Mutating an antibody Fv against a mycobacterial FHA domain

The target was an FHA domain-containing protein from Mycobacterium kubicae, possibly just one domain of it. The site was an arginine-rich patch of loops and neighboring strands.

Target sequence: MRSRVRATVGRSSTNDIVLDDGLVSRVHAILVSTSAGVEIRDINSRNGTFVNGSRVGRALLRNGDIVTIGNTAFAVSGTELVPYRSRPAGCAPVSWRRPAW

Starting heavy and light variable domains: VH: QVQLQQSGPGLVKPSQTLSLTCGISGDSLSSSDSVLNWLRQSPSRGLEWLGRTLLFSKVLNDYAVSMKSRITINPDTSRNQFSLQLNSVTPEDTAVYYCARFFWGSSGDGPNGGGVWGRGTLVTVSS VL: QSVLTQPPSASGTPGQRVTISCSGSSSNIGSSDVNWYQQVPGKPPKLLIYYSNKRPSGVSDRFSGSKSGTSASLAISGLQSEDEADYYCEAIEPFSEDYVFGGGTKLTVL

In silico complex, binder last:
């Protein structure tokens, strides 16, 4: 089975997951379904994509992994990326939910 | 084996539109998790990134700020190719133009994968 | 003028180690990673190093990259005649977020 892109992540409003964060590139990373599961792939971002504190070019995501992009962290829960920690009071939540696999 | 074949005119007059096409063989444009790029190289300006297109559930374009007022990159899945249009060219746009496909599929490596490049097309902008 | 400065030329003899520098600023190399490309005359560039120090599959371990402060370095050990090429560094310009290249270094194998 060939890999398929499931979602794009970036600061630009054209992404599927939009992060309003100056440390996030216009088009930063992609989430791709593979035969082994969902993989996050950095697409030459300015500040990198991190999984469990390690900078990655690509990484297979497992339940409980922590993905960090800019100032935003997500926990992997099944096939979803959910906020890992609360945003400061007065900030709008980042609106993100990637499509089901 | 994936290969890129570039085509387009080698001579363009000032103020006209430069149009180039990059065909992909050995893989489908639409089944790709790749990033499709145009770059150019000239003696006066060196190597320059012009922009990229990401063909996923929708087309995302990411153009160099210096170029974004003049550039359009279009994928065409039915012809398995992608194109570059650069409007209002001047002699400073004379360069060898490259298309490049970077991907993260089964054989890709690194942030833009190992990448596959076209052989380059010299475009001269002259009266 | 390139915002990333490379020496215009470098040279070495077969078997030696050669380094090629890339000088930038705190806002590009100092805050983001550096890629390196090899361009053999008459051919398009080829990715050699990404994330400052990582090699794509298929690239010889004779090539290595490093970054310190606002500078990056490409090292080529065990120099071979086929290493004769132009070498370019690449980084992301922080304000435009464009990918920008150094002016290139022509490596001659003596």
């Amino acid at each position: 089975m060939r890999s398929r892109v499931r979602a794009t992540v970036g600061r630009s409003s054209t992404n599927d997951i939009v992060l309003d964060d100056g440390l996030v590139s216009r088009v930063h990373a992609i989430l791709v379904s593979t035969s082994a599961g969902v993989e996050i792939r950095d697409i030459n971002s300015r500040n990198g994509t991190f999984v469990n504190g390690s900078r990655v070019g690509r990484a297979l995501l497992r339940n409980g992994d922590i993905v960090t992009i800019g100032n935003t962290a997500f926990a992997v829960s099944g096939t979803e990326l959910v906020p890992y920690r609360s945003r400061p009071a007065g900030c709008a939540p980042v609106s993100w939910r990637r499509p089901a696999w | 084996q994936v290969q890129l074949q570039q085509s387009g005119p080698g001579l363009v007059k000032p103020s006209q539109t430069l149009s180039l096409t990059c065909g992909i063989s050995g893989d489908s444009l639409s089944s790709s998790d790749s990033v499709l790029n145009w770059l150019r190289q000239s003696p006066s300006r060196g190597l320059e990134w012009l922009g990229r297109t990401l063909l996923f559930s929708k087309v995302l374009n990411d153009y160099a700020v210096s170029m974004k007022s003049r550039i359009t990159i279009n994928p065409d899945t039915s012809r398995n190719q992608f194109s570059l249009q650069l409007n209002s060219v001047t002699p400073e746009d004379t360069a060898v133009y490259y298309c490049a496909r970077f991907f993260w599929g089964s054989s890709g490596d690194g942030p833009n994968g190992g990448g596959v490049w076209g052989r380059g097309t010299l475009v001269t902008v002259s009266s | 003028q390139s915002v990333l400065t490379q020496p215009p030329s470098a040279s070495g003899t077969p078997g030696q180690r050669v380094t090629i520098s890339c000088s930038g600023s705190s806002s590009n190399i100092g805050s983001s990673d550096v890629n390196w490309y090899q361009q053999v005359p008459g051919k398009p560039p080829k990715l050699l190093i990404y994330y400052s120090n990582k090699r794509p599959s298929g690239v010889s371990d004779r090539f290595s990259g490093s970054k310190s402060g606002t500078s990056a370095s490409l090292a080529i050990s065990g120099l071979q005649s086929e290493d004769e090429a132009d070498y370019y560094c690449e980084a992301i310009e922080p304000f435009s977020e464009d990918y920008v290249f150094g002016g290139g270094t022509k490596l001659t194998v003596l």

Numbering runs sequentially along each chain, and antibody residues are marked heavy or light. All structures and effects on binding here came from a prediction model, not from laboratory tests. Each mutant was built on, and compared with, the best design so far, which I call the working design.

The first mutant was light E90D/E97Q, in CDR-L3. Light E90 only grazed target N44, while E97 formed a salt bridge with target R11 and hydrogen-bonded to R26. Predicted binding was diminished, and the pair was dropped. Light D90 made no steady contact, and Q97 still hydrogen-bonded to R11 but without the charge pairing. Removing an acid beside two arginines was the likely cost, though neither mutation was tried alone.

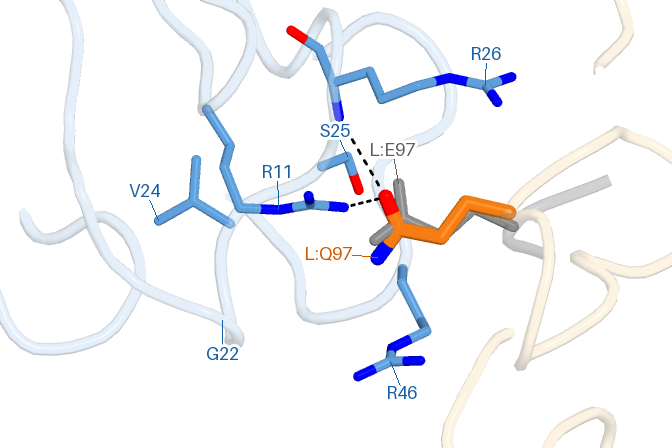
Light E97Q near target R11, S25 and R26, with the old side chain gray, the new one orange and target residues blue. Here and below, any dashes link polar atoms that lie close in one sampled model; some don't hold up in repeat predictions, and the text doesn't count them.

Light S27L changed a CDR-L1 residue whose backbone hydrogen-bonded to target R46. Predicted affinity held about level, and serine stayed. Leucine made the same bond, so the side chain probably mattered little.

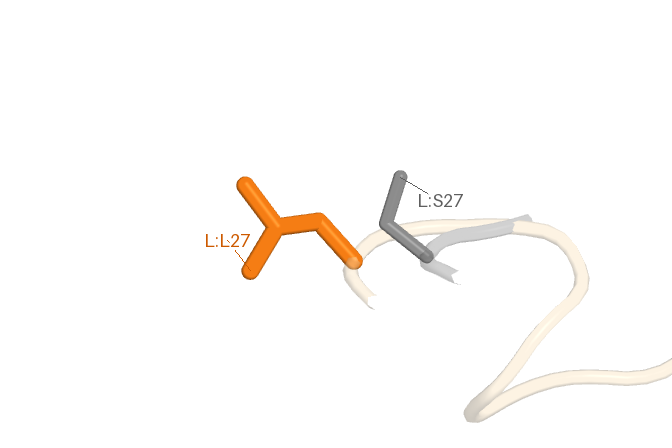
Light S27L, with no target residue close enough to be drawn.

Heavy D33Q/R52I replaced an aspartate paired with target R41 and an arginine that hydrogen-bonded to the backbone of target V27 and I43. Under these mutations, predicted binding was far worse, and both were rejected. The model could not place the antibody reliably. Either lost interaction could have been responsible.

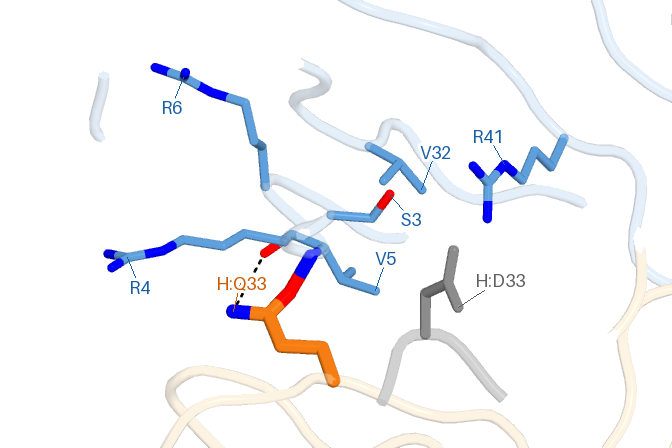
Heavy D33Q with target R6, V32 and R41.

Heavy S57T/G108R changed a CDR-H2 serine that brushed target D16 and a CDR-H3 glycine that brushed target R58. Carrying both, the modelled complex appeared more stable, and this became the working design. Heavy T57 hydrogen-bonded to D16 and lay against target R6, while R108 found no steady partner. Threonine keeps the hydroxyl and adds a methyl, which may have suited this spot, but the credit belonged to the pair.

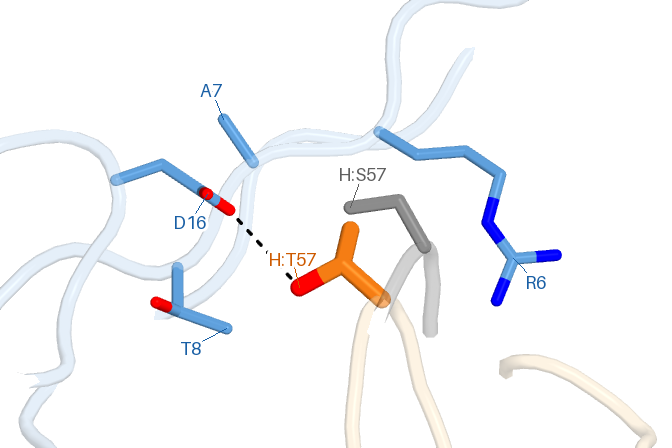
Heavy S57T with target R6, A7, T8 and D16.

Next came heavy G105S with light I92A. The glycine's backbone hydrogen-bonded to target D42 and R58, and the isoleucine rested against target N44 and R46, with a backbone bond to R46. Predicted binding was greatly diminished, so neither was kept. Heavy S105 bonded to R58 but not D42, and light A92 kept only its packing with R46. Serine may have restricted a loop shape that glycine allowed, and alanine probably left a gap.

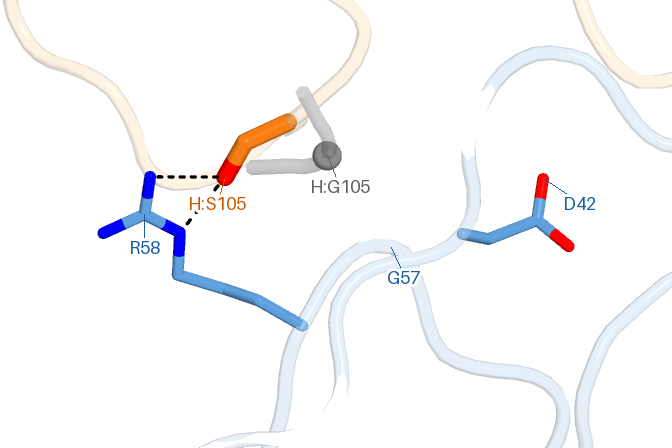
Heavy G105S with target D42, G57 and R58.

Heavy R52I was then tried alone, removing the arginine that bonded to the backbone of target I43. As a result, predicted affinity decreased sharply, and arginine stayed. Again no reliable binding arrangement emerged. Isoleucine has neither the reach nor the hydrogen-bond donors to engage that backbone, so this mutation could have accounted for the earlier collapse without heavy D33Q.

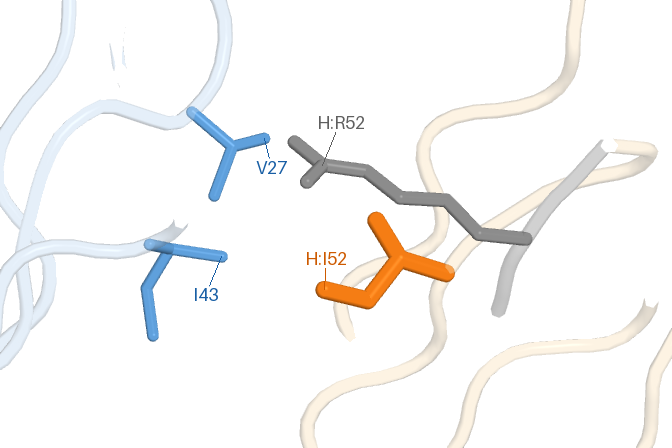
Heavy R52I with target V27 and I43.

Light Y99V shortened a tyrosine that lay against target N44 and hydrogen-bonded to it. Under this mutation, predicted binding was essentially unaffected, and the working design stood. Valine hardly reached N44, suggesting that the tyrosine's contacts contributed little.

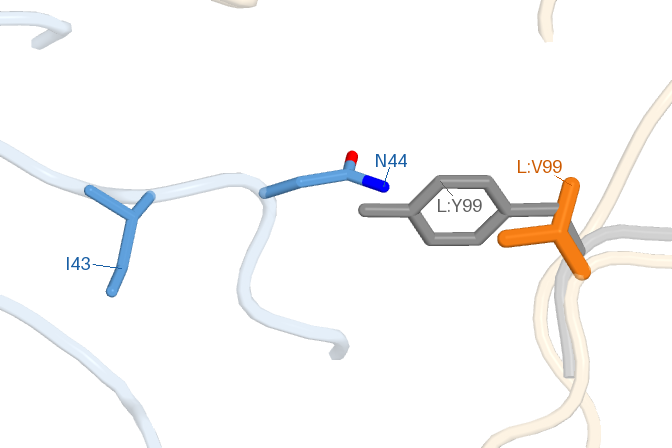
Light Y99V with target I43 and N44.

Light Y51T replaced a CDR-L2 ring resting against target R55. Carrying threonine, the modelled complex appeared less stable, so tyrosine stayed. Threonine still touched R55, but a small branched side chain probably covered the flat guanidinium group less well. Elsewhere, heavy T57 lost its bond to target D16 and light P94 lost contact with target R46.

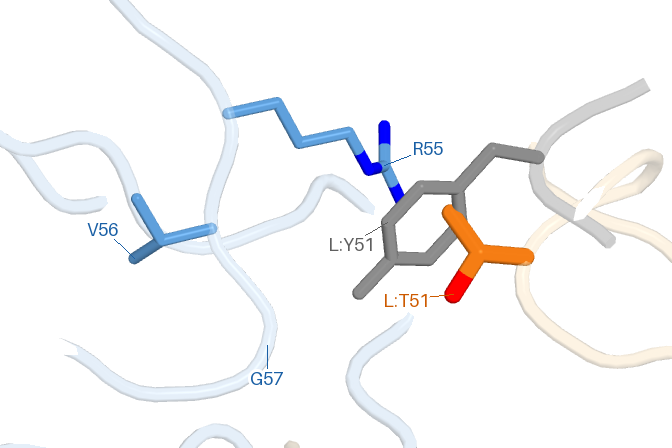
Light Y51T with target R55, V56 and G57.

Heavy S32G was paired with light Y99F. The serine lightly touched target R6, I30, V32 and R41, and the tyrosine bonded to target N44. Predicted binding was diminished, and the mutant was discarded. Light F99 kept the packing without the hydrogen bond, and heavy G32 grazed only I30 and V32. Since valine had been tolerated at light 99, a loosened CDR-H1 seemed the likelier cause, though this was not isolated.

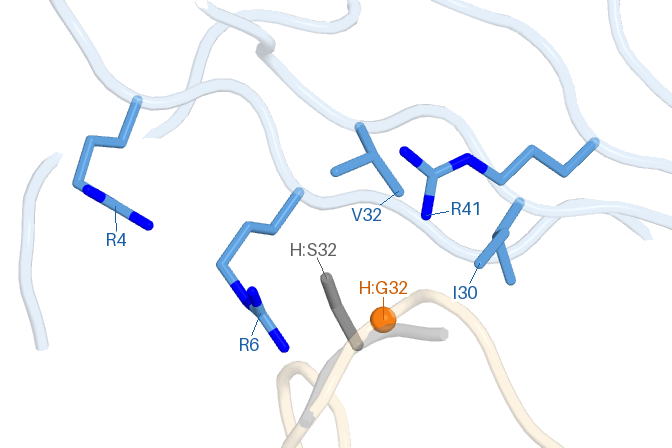
Heavy S32G with target R6, I30, V32 and R41.

Heavy W104E with light D33T replaced a tryptophan lying against target I30 and I43 and an aspartate paired with target R55. As a result, predicted affinity decreased, and both were dropped. Heavy E104 still touched I43 and bonded to the backbone of target N44, but light T33 scarcely met R55. The lost salt bridge was one plausible cause, and a new acid near target D42 was another.

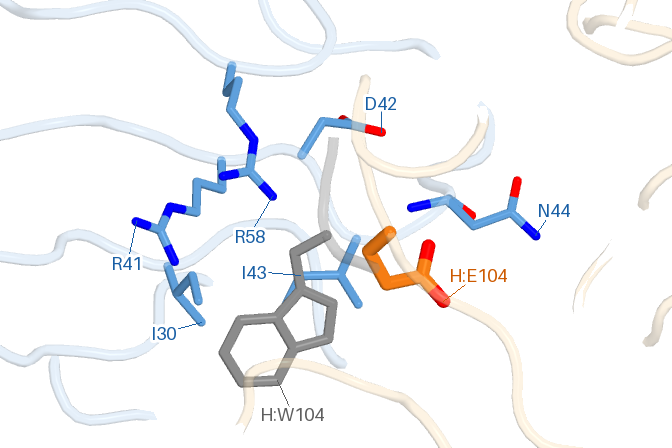
Heavy W104E with target I30, D42, I43 and N44.

Light Y99K revisited the tyrosine at target N44. Under this mutation, predicted binding was about the same, and it was not adopted. Lysine made only glancing contact with N44, while some heavy chain contacts shifted. Like valine, it suggested that this position did not need a ring.

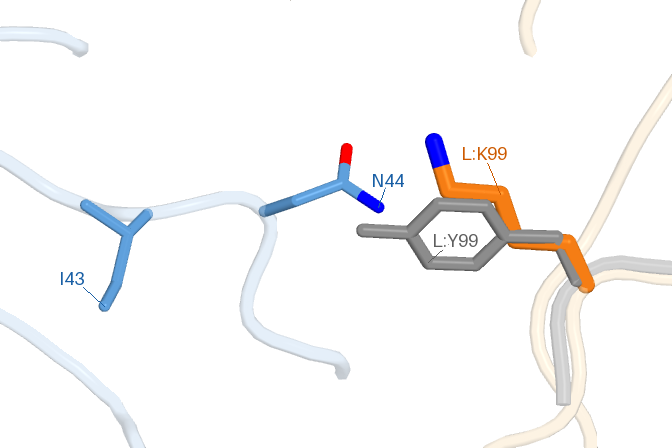
Light Y99K with target I43 and N44.

Light N35D/Y51K changed an asparagine at the fringe of target N44 and the tyrosine against target R55. Carrying these, the modelled complex appeared much less stable, and the pair was rejected. There was no trustworthy placement from which to read contacts. Lysine would have traded the ring for a positive charge facing R55, a likely repulsion, although light D35 may also have hurt.

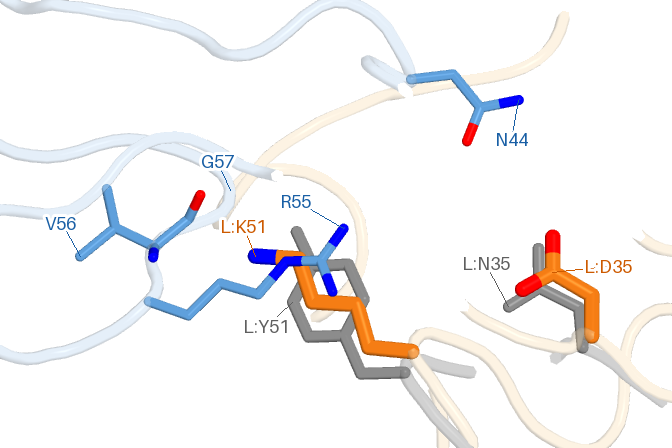
Light N35D/Y51K laid onto the earlier design's pose, with target N44, R55, V56 and G57.

Heavy L60Y enlarged a CDR-H2 leucine that sat against target T8, T14 and V27. Predicted binding was enhanced, and this became the working design. Tyrosine touched the same residues, so the contacts alone did not explain the gain. Its broad ring and hydroxyl may have better matched a partly polar surface of threonine and valine.

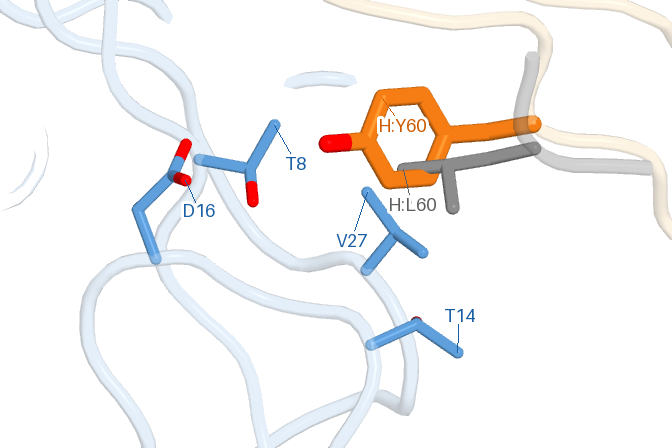
Heavy L60Y with target T8, T14, D16 and V27.

Heavy W104F with light E93A changed a tryptophan that by now lay against target N44 and a glutamate that skimmed target R46. Predicted affinity held roughly steady, and the working design was unchanged. Both replacements made the same contacts as before, so neither the larger ring nor this peripheral acid seemed necessary.

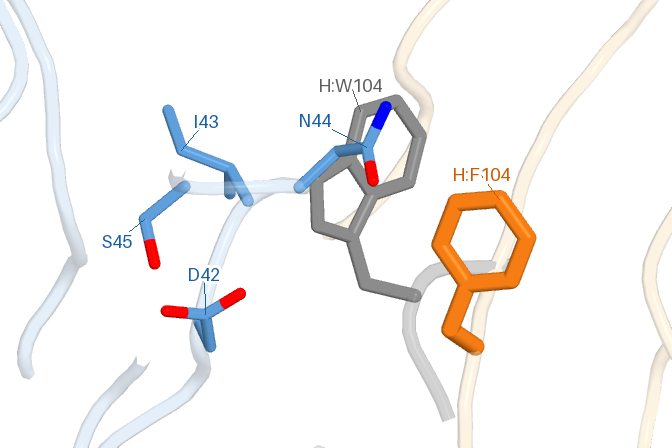
Heavy W104F with target D42, I43, N44 and S45.

Heavy W104Q/S106E changed that tryptophan at target N44 along with a serine bonded backbone to backbone with target G57. Under the pair, predicted binding was better, and it became the working design. Heavy Q104 only brushed target D42, N44 and G57, but E106 made backbone bonds with both G57 and R58, and the backbone of heavy F103 gained a bond to N44. Shedding the bulky ring may have let CDR-H3 settle closer, and glutamate suited the basic surroundings, but their shares could not be separated.

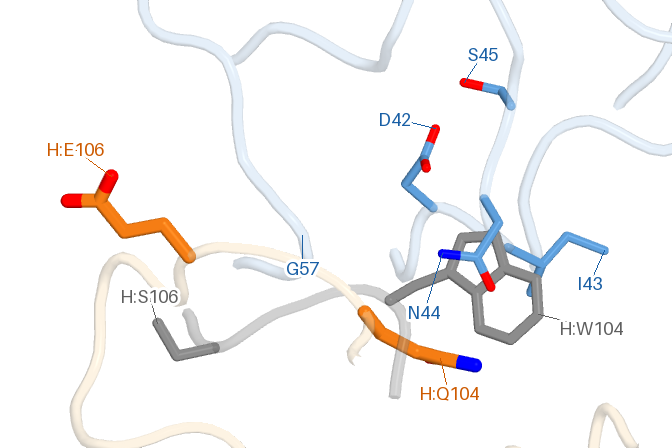
Heavy W104Q/S106E with target D42, I43, N44, S45 and G57.

Heavy Y60H with light P94A replaced a tyrosine against target T8 and V27 and a proline against target R46. Carrying both, the modelled complex appeared less stable, so neither was kept. Heavy H60 touched T8, T14 and V27, but light A94 hardly reached R46, and light S27, S32 and I92 also lost interactions with that arginine. Proline may have braced the loops around R46, though the smaller ring at heavy 60 could also have cost something.

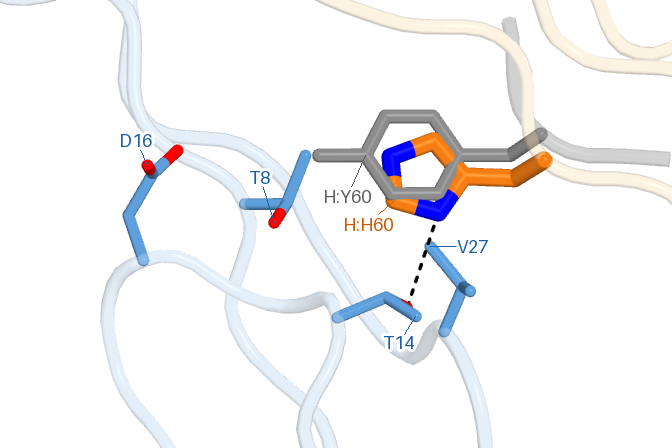
Heavy Y60H with target T8, T14, D16 and V27.

The best design overall carried heavy S57T/L60Y/W104Q/S106E/G108R and the original light chain. It was predicted to bind far better than the start, with a confidently modelled interface. Here heavy R108, initially without a steady partner, formed a salt bridge with target D65 and a backbone bond with R58, despite lying near the like-charged R62. Heavy D109 paired with that R62.

Final sequences: VH: QVQLQQSGPGLVKPSQTLSLTCGISGDSLSSSDSVLNWLRQSPSRGLEWLGRTLLFTKVYNDYAVSMKSRITINPDTSRNQFSLQLNSVTPEDTAVYYCARFFQGESRDGPNGGGVWGRGTLVTVSS VL: QSVLTQPPSASGTPGQRVTISCSGSSSNIGSSDVNWYQQVPGKPPKLLIYYSNKRPSGVSDRFSGSKSGTSASLAISGLQSEDEADYYCEAIEPFSEDYVFGGGTKLTVL

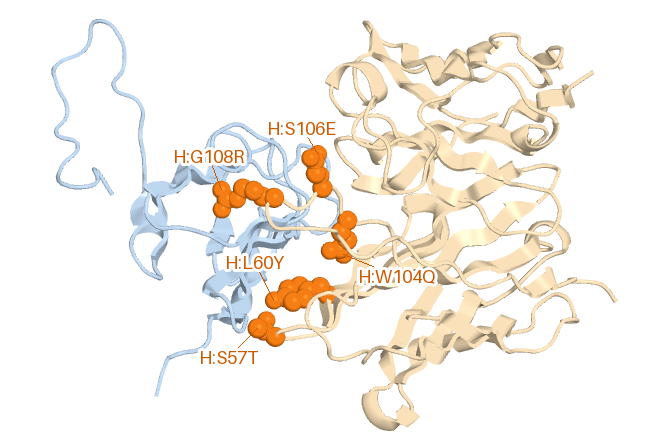
The whole final complex, with the target pale blue, the antibody pale orange and side chains that differ from the start as orange spheres.

Taken together, the predictions favored arginine at heavy 52 to reach the target's I43 backbone, tyrosine at heavy 60 over target T8 and V27, and tyrosine at light 51 against target R55. Less directly, because the evidence came from paired mutations, they favored acids facing the target's arginines, with light E97 at R11 and R26 and light D33 at R55, as well as light I92 and P94 around target R46. They also favored heavy T57 by target R6 and a CDR-H3 with Q104, G105, E106 and R108, able to bond its backbone along target G57 and R58. Light 27 and 99 tolerated quite different side chains, and heavy 104 needed no tryptophan. The changes to avoid were removing heavy R52, replacing the light 51 ring with something small or positive, and probably neutralizing the paired acids or trimming the side chains around target R46.